Designing a minibinder against the Death-on-curing protein

An arginine, with a long greasy stem and a charged tip, stands out in a mostly helical site on the bacterial Death-on-curing protein. That protein is the target here, and its partner is an 85-residue minibinder.

Target sequence: MNFPDKFDVIAVHAQLIAVTGGSQGLRDEGTLESALAAPLNRLYYEQASLIICAATYAFHLTQAHAFIDGNKRIAAAITETFLETNGAQLDMSNEEIVTLFLDIAAGRMSRDDIEILFLQKVFLKDE

Starting binder: MSRRRRRRRFDDDDDDDDDEDLLKLFIAARLAFFLRLFKKFLRKARNGEVNDEERRIFRDLLKLYEEREAKDPEFKELMKKLMKR

In silico complex, binder last:
Amino acid sequence: MNFPDKFDVIAVHAQLIAVTGGSQGLRDEGTLESALAAPLNRLYYEQASLIICAATYAFHLTQAHAFIDGNKRIAAAITETFLETNGAQLDMSNEEIVTLFLDIAAGRMSRDDIEILFLQKVFLKDE
Amino acid sequence: MSRRRRRRRFDDDDDDDDDEDLLKLFIAARLAFFLRLFKKFLRKARNGEVNDEERRIFRDLLKLYEEREAKDPEFKELMKKLMKR
Repeated sequence: MNFPDKFDVIAVHAQLIAVTGGSQGLRDEGTLESALAAPLNRLYYEQASLIICAATYAFHLTQAHAFIDGNKRIAAAITETFLETNGAQLDMSNEEIVTLFLDIAAGRMSRDDIEILFLQKVFLKDE
Repeated sequence: MSRRRRRRRFDDDDDDDDDEDLLKLFIAARLAFFLRLFKKFLRKARNGEVNDEERRIFRDLLKLYEEREAKDPEFKELMKKLMKR
């Protein structure tokens, strides 16, 4: 299972903000580290599936507020990229993904709600 | 003079809340991650350090990028901006 590297996440966020606007900055590196570690901890201690790890990224990166701006966008990008690099796909339109991450940020979806949704929406790609 | 006391929300919405603009921002984030991974893959490939699974993954990512750039001029412009940085 391929996991995102913290350095790549920070670098991509800086590039994203530079291109799209907003305030640069990592508010709390420890908070980012904790959010990125959560899926690995679930894999190691709970034998979490790829789907459970993806839902854990979606929830914790969105809720962490590790960056000054772009937290929802980065969380979505990490979650989608994590699935794609592990041979899976999220069967949601771009519009549905935006709505999902807005709902997560607003506190309208628990981590368990996201796990249930992803069990329905994530599928493994054929080789 | 009547002073309406209201609860001031600190509306630190970083929302760019036109649905079209927000959609573009989410897609830009995904493309930025793709570009980062693509550059790392190319460096590994030049050093002969890429296995068959990694080649398959990045072939699939390249195909996704090509489909998006060919289909939407706004994504092409976003990708140009990302490449300049």

Every complex here is modelled, and every binding outcome is a prediction, not a measurement. At the start, the binder's first helix lies across that arginine, target R73, while its second and third helices touch the edges of the site. All mutations are in the binder, and each design builds on the running best.

Q: What do D16E, A32H and L82F do to binding?

A: They greatly weaken predicted binding, leaving no reliable pose. Binder D16, in a loop, grazes target R73, first-helix A32 grazes target V12 and Q15, and third-helix L82 rests on target Q15 and V19. All the replacements are larger, so crowding is possible, but no single culprit emerges.

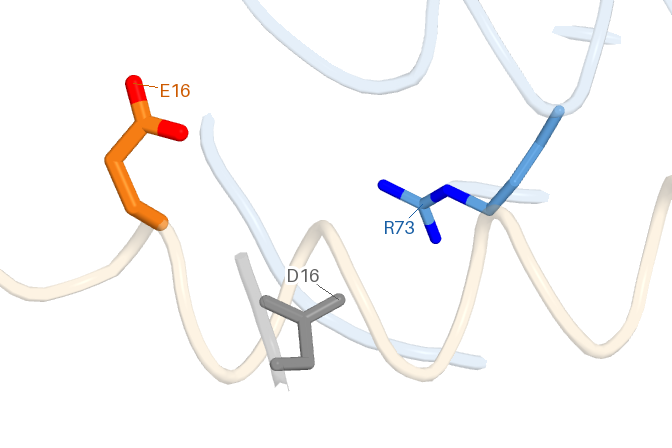
D16E beside target R73, overlaid on the earlier pose, with the old side chain gray, the new one orange and the target blue. Each close-up shows one of several predicted models, with close polar atoms joined by dashes; the text follows the consensus of the predictions, so the two can differ.

Q: Evaluate D12E with L25I: better binder, worse binder, or equivalent?

A: A worse binder, by prediction. Binder I25 meets target T20 and R73 as the leucine does, and loop residue E12 only brushes target A105 and A106. Elsewhere, binder R56 loses its salt bridge to target E127, but the contacts offer no clear explanation.

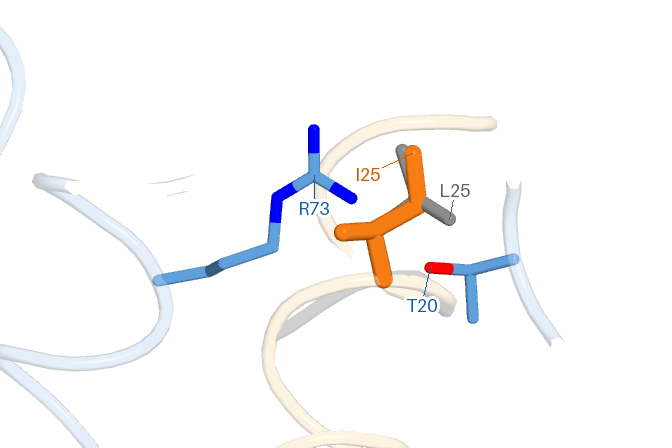
L25I with target T20 and R73.

Q: Would you keep the R36Y and L82I design or drop it?

A: Drop it; predicted binding suffers badly. The mutations replace the first-helix arginine that pairs with target D8 and reshape the side chain against target Q15 and V19. With no dependable pose, their effects cannot be separated.

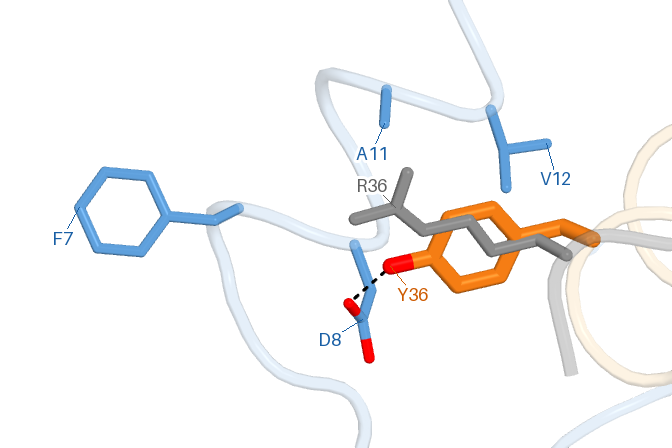
R36Y with target F7, D8, A11 and V12.

Q: Would A32I with R56K be expected to bind less well than the running best?

A: No; better binding is predicted, and this becomes the running best. Where alanine hardly reaches, binder I32 settles against target V12, Q15 and L16. The pose shifts, and binder Y65 hydrogen-bonds to target E84. Filling a largely nonpolar patch may outweigh the loss of binder R56's salt bridge to target E127 and of some third-helix contacts.

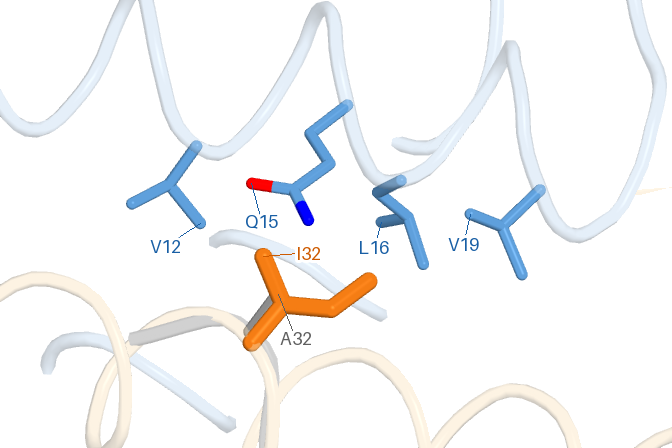
A32I with target V12, Q15, L16 and V19.

Q: Is F26K with R30S a neutral change as far as binding goes?

A: No, it is predicted to be severely detrimental, and no convincing complex forms. Binder F26 nestles among target K72, R73, A76, V98 and F101, while binder R30 pairs with target E80. Lysine probably suits that greasy, positively edged pocket poorly, and serine cannot make the salt bridge.

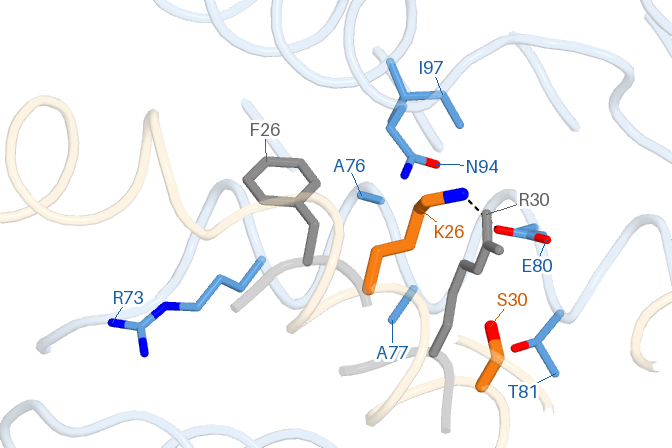
F26K and R30S with target R73, A76, A77 and E80.

Q: What do D14S and R30I do to binding?

A: They sharply weaken modelled binding and leave the pose uncertain. Binder D14, in the loop, only skims target D69 and K72, so losing binder R30's charge pair with target E80 is the likelier cause.

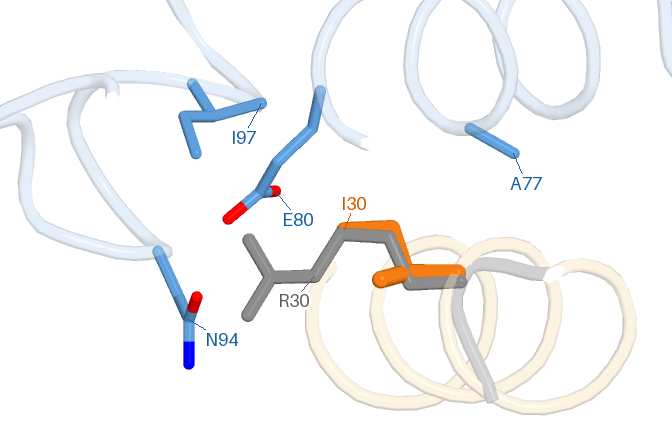
R30I with target A77, E80, N94 and I97.

Q: Evaluate I57E with R68K: better, worse, or equivalent?

A: Far worse in prediction, with no trustworthy pose. On the binder's second helix, I57 leans on target T85 and R68 pairs with target E84. Putting a charge at a packing contact could hurt, as could shortening the arginine's reach.

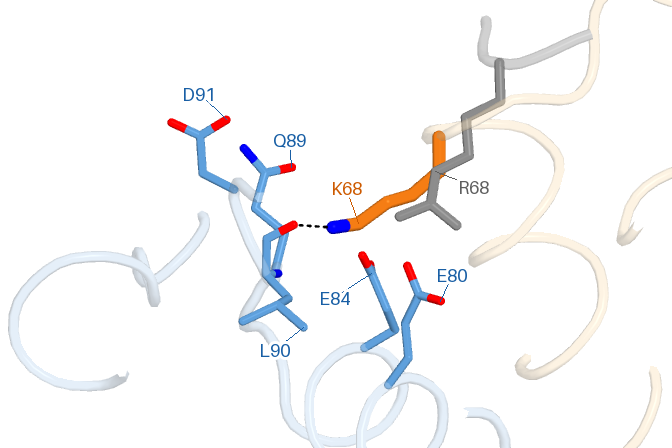
R68K with target E80, E84 and Q89.

Q: Would you keep or drop a design with D13L, L22P and F33Q?

A: Drop it; predicted binding falls steeply, with no settled pose. Binder D13 hydrogen-bonds to target N71, L22 covers target V98 and L102, and F33 sits among target V9, V12, A77, I78 and T81. Leucine lacks a polar tip, proline can disrupt the first helix, and glutamine brings polarity to a greasy patch. Any might contribute.

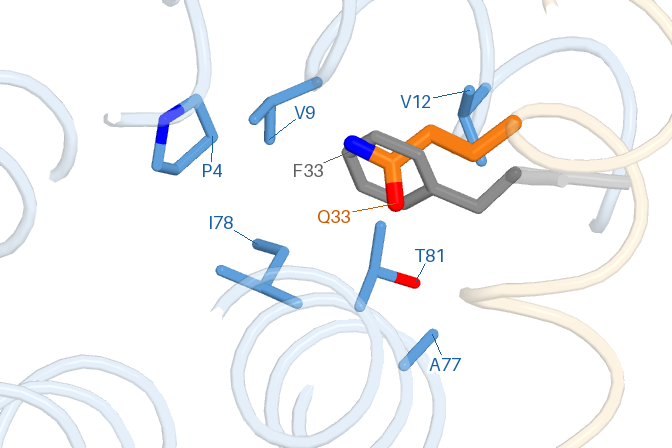
F33Q overlaid on the earlier pose, with target V9, V12, A77, I78 and T81.

Q: Would weaker binding be expected from F26Y with R68S?

A: Yes, much weaker binding is predicted, and the binder cannot be placed reliably. The pocket around target A76 and V98 may not accept tyrosine's hydroxyl, but serine also gives up the salt bridge to target E84.

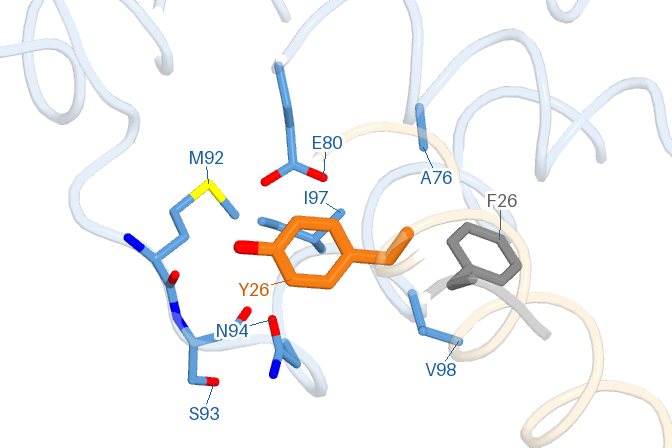
F26Y overlaid on the earlier pose, with target A76, E80, I97 and V98.

Q: Is L23I with F33E neutral for binding?

A: No, it is predicted to be highly detrimental, with no firm pose. The swap beside target N94 and E95 is conservative. Burying a charge near target V9, V12 and I78 seems the greater liability.

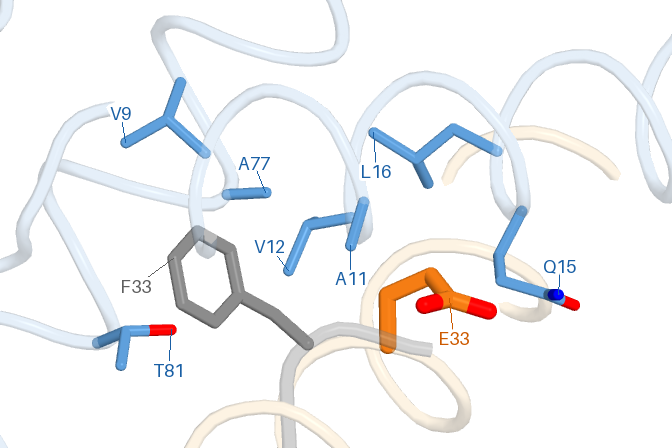
F33E with target V9, V12, A77 and T81.

Q: What do L64G and Y65F do to binding?

A: Nothing notable; predicted binding holds steady, and the running best stays. The binder's second helix loosens against target E84 and Q89 and loses Y65's hydrogen bond. Binder R68 may compensate by pairing with target E80 and hydrogen-bonding to the backbone of target L90 and M92.

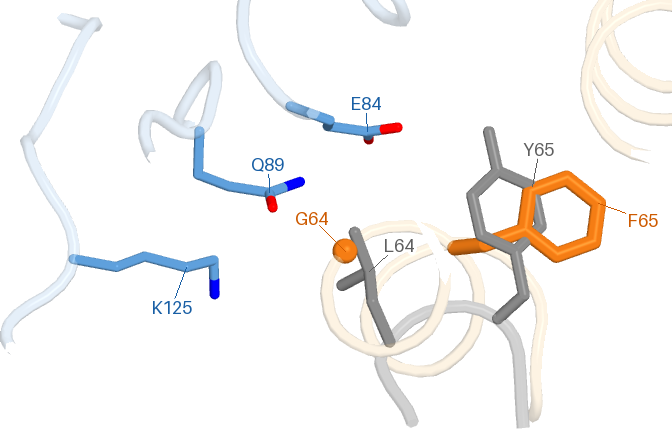
L64G and Y65F with target E84, Q89 and K125.

Q: Evaluate L22I with L23I: better, worse, or equivalent?

A: A better predicted binder, and both mutations carry forward. Binder I22 keeps target V98 but lets go of L102, while binder I23 still meets target N94 and E95. These contacts do not explain the gain.

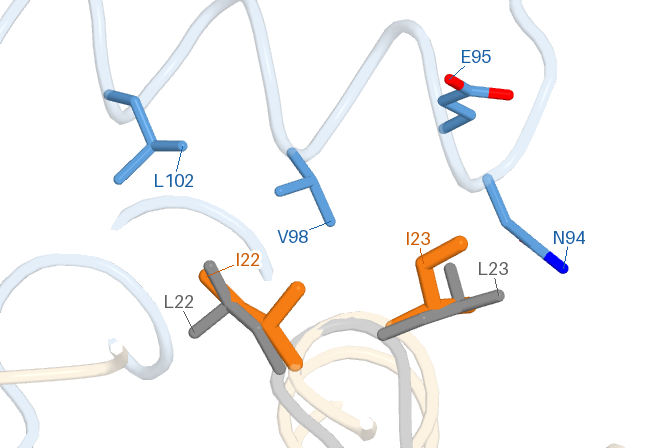
L22I and L23I with target N94, E95, V98 and L102.

Q: Would you keep L25M with I32V or drop it?

A: Either way; predicted binding hardly shifts, so the running best stands. Binder M25 still lies on target T20 and R73, and V32 keeps target V12 and Q15 but misses L16. Both positions seem to tolerate these nonpolar replacements.

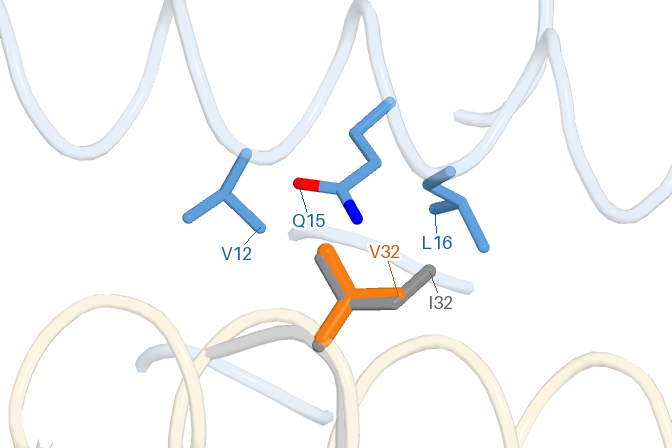
I32V with target V12, Q15 and L16.

Q: Would a design with F33A, R36Y and D60R be expected to bind less well than the running best?

A: No; better binding is predicted, making this the new running best. Binder A33 touches only target A77, and Y36 trades the salt bridge with target D8 for a hydrogen bond while still covering target A11 and V12. Binder D60 has no steady partner, whereas R60 hydrogen-bonds to the backbone of target T85 and lies along N86 and G87.

The pose shifts, bringing binder L37 onto target T81 and binder I32 off target V12 and onto V19. Alanine may allow this reseating without adding polarity as glutamine and glutamate do, though no mutation earns the credit alone. R36Y, earlier dropped alongside L82I, is evidently acceptable in this company.

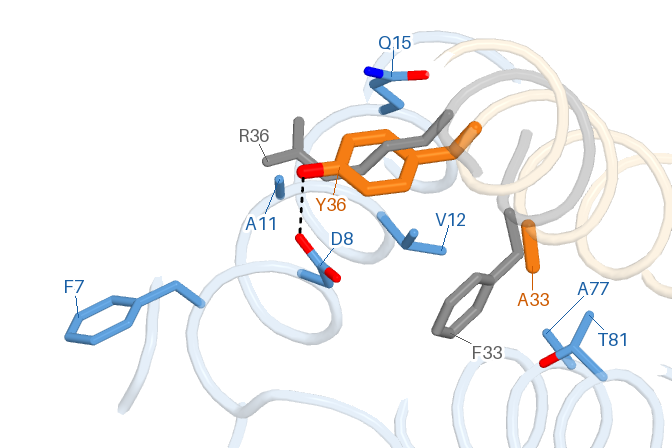
R36Y and F33A with target D8, A11, V12, A77 and T81.

Q: Are A29F, R30M and R59Q together neutral for binding?

A: No, they are predicted to be very detrimental, with no credible pose. Binder A29 fits against target L16 and R73, where a ring may lack room, and methionine cannot replace binder R30's salt bridge to target E80 or its hydrogen bond to target N94. Binder R59 has no lasting contact to lose.

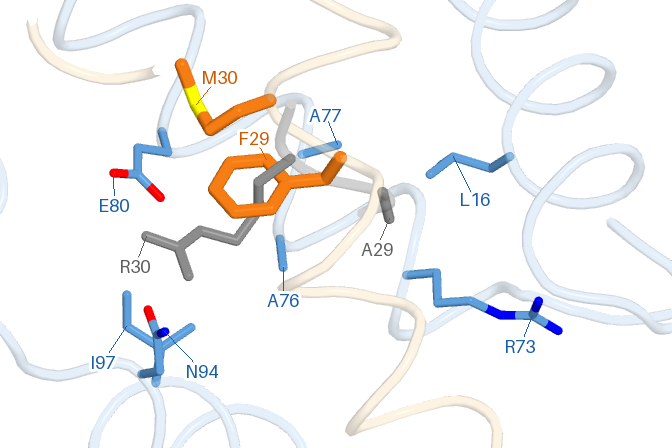
R30M and A29F with target L16, R73, E80 and N94.

Q: What do I27V, F34M and E53D do to binding?

A: They weaken predicted binding. Binder V27 still meets target N94, and position 34 stays marginal beside target T81 and E84. The shorter D53 loses the hydrogen bond to target N2, a plausible cause, although other contacts also rearrange.

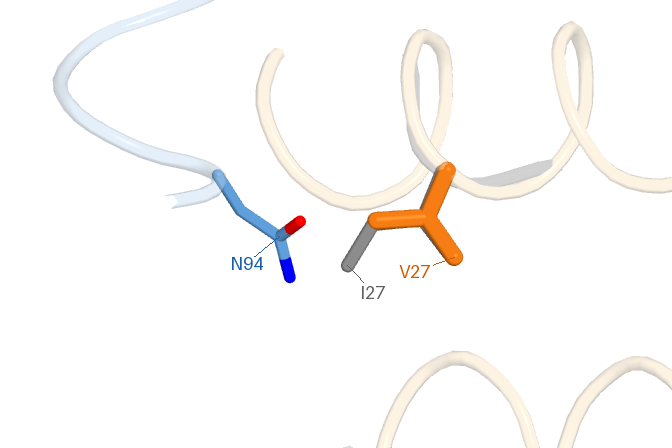
I27V with target N94.

Q: Evaluate E67R with L82I: better, worse, or equivalent?

A: A far worse predicted binder. On the second helix, binder E67 pairs with target K125, whereas R67 puts like charges together. The pose shifts, and binder I82 gains a contact with target V19. Repulsion is a reasonable explanation, but every design that mutates L82 fares badly, so L82I may share the blame.

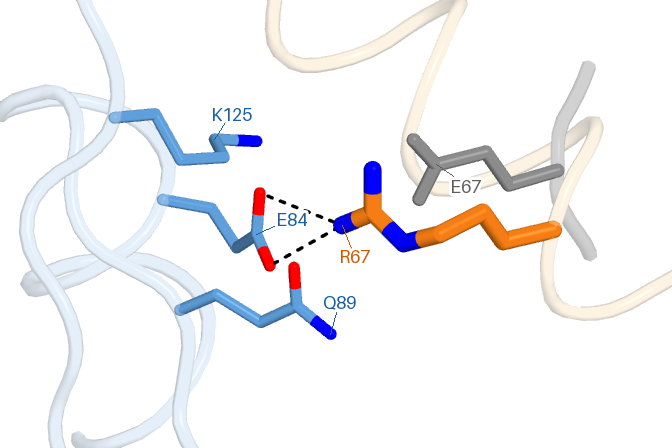
E67R with target E84, Q89 and K125, the old binder overlaid on the new pose.

The overall best design carries L22I, L23I, A32I, F33A, R36Y, R56K and D60R. It is predicted to bind far better than the start, with a confidently modelled interface.

Final binder: MSRRRRRRRFDDDDDDDDDEDIIKLFIAARLIAFLYLFKKFLRKARNGEVNDEERKIFRRLLKLYEEREAKDPEFKELMKKLMKR

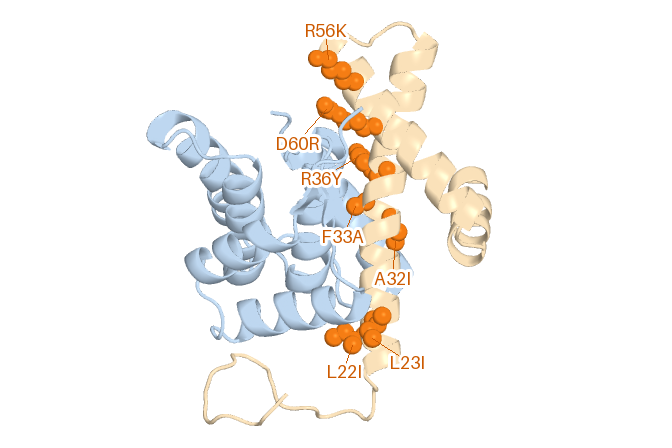
The final complex, with the target pale blue, the binder pale orange and side chains that differ from the start as orange spheres.

The predictions favor an interface carried by the binder's first helix, with phenylalanine at 26 in the pocket beside target R73 and arginine at 30 paired with target E80. Around these, they favor isoleucines at binder positions 22 and 23, medium-sized nonpolar side chains at 25 and 32, and alanine at 29. Alanine at 33 works together with binder Y36 and R60, and binder Y36 and K40 both engage target D8.

On the second helix, they favor a nonpolar residue at 57 and long polar side chains: binder E53 for target N2, R60 for the backbone of target T85, E67 for target K125 and R68 for target E84. They disfavor replacing binder F26, R30 or L82, and placing proline at 22, bulk at 29, polar groups at 33 or positive charge at 67. Because the mutations come in groups, each of these preferences remains an inference.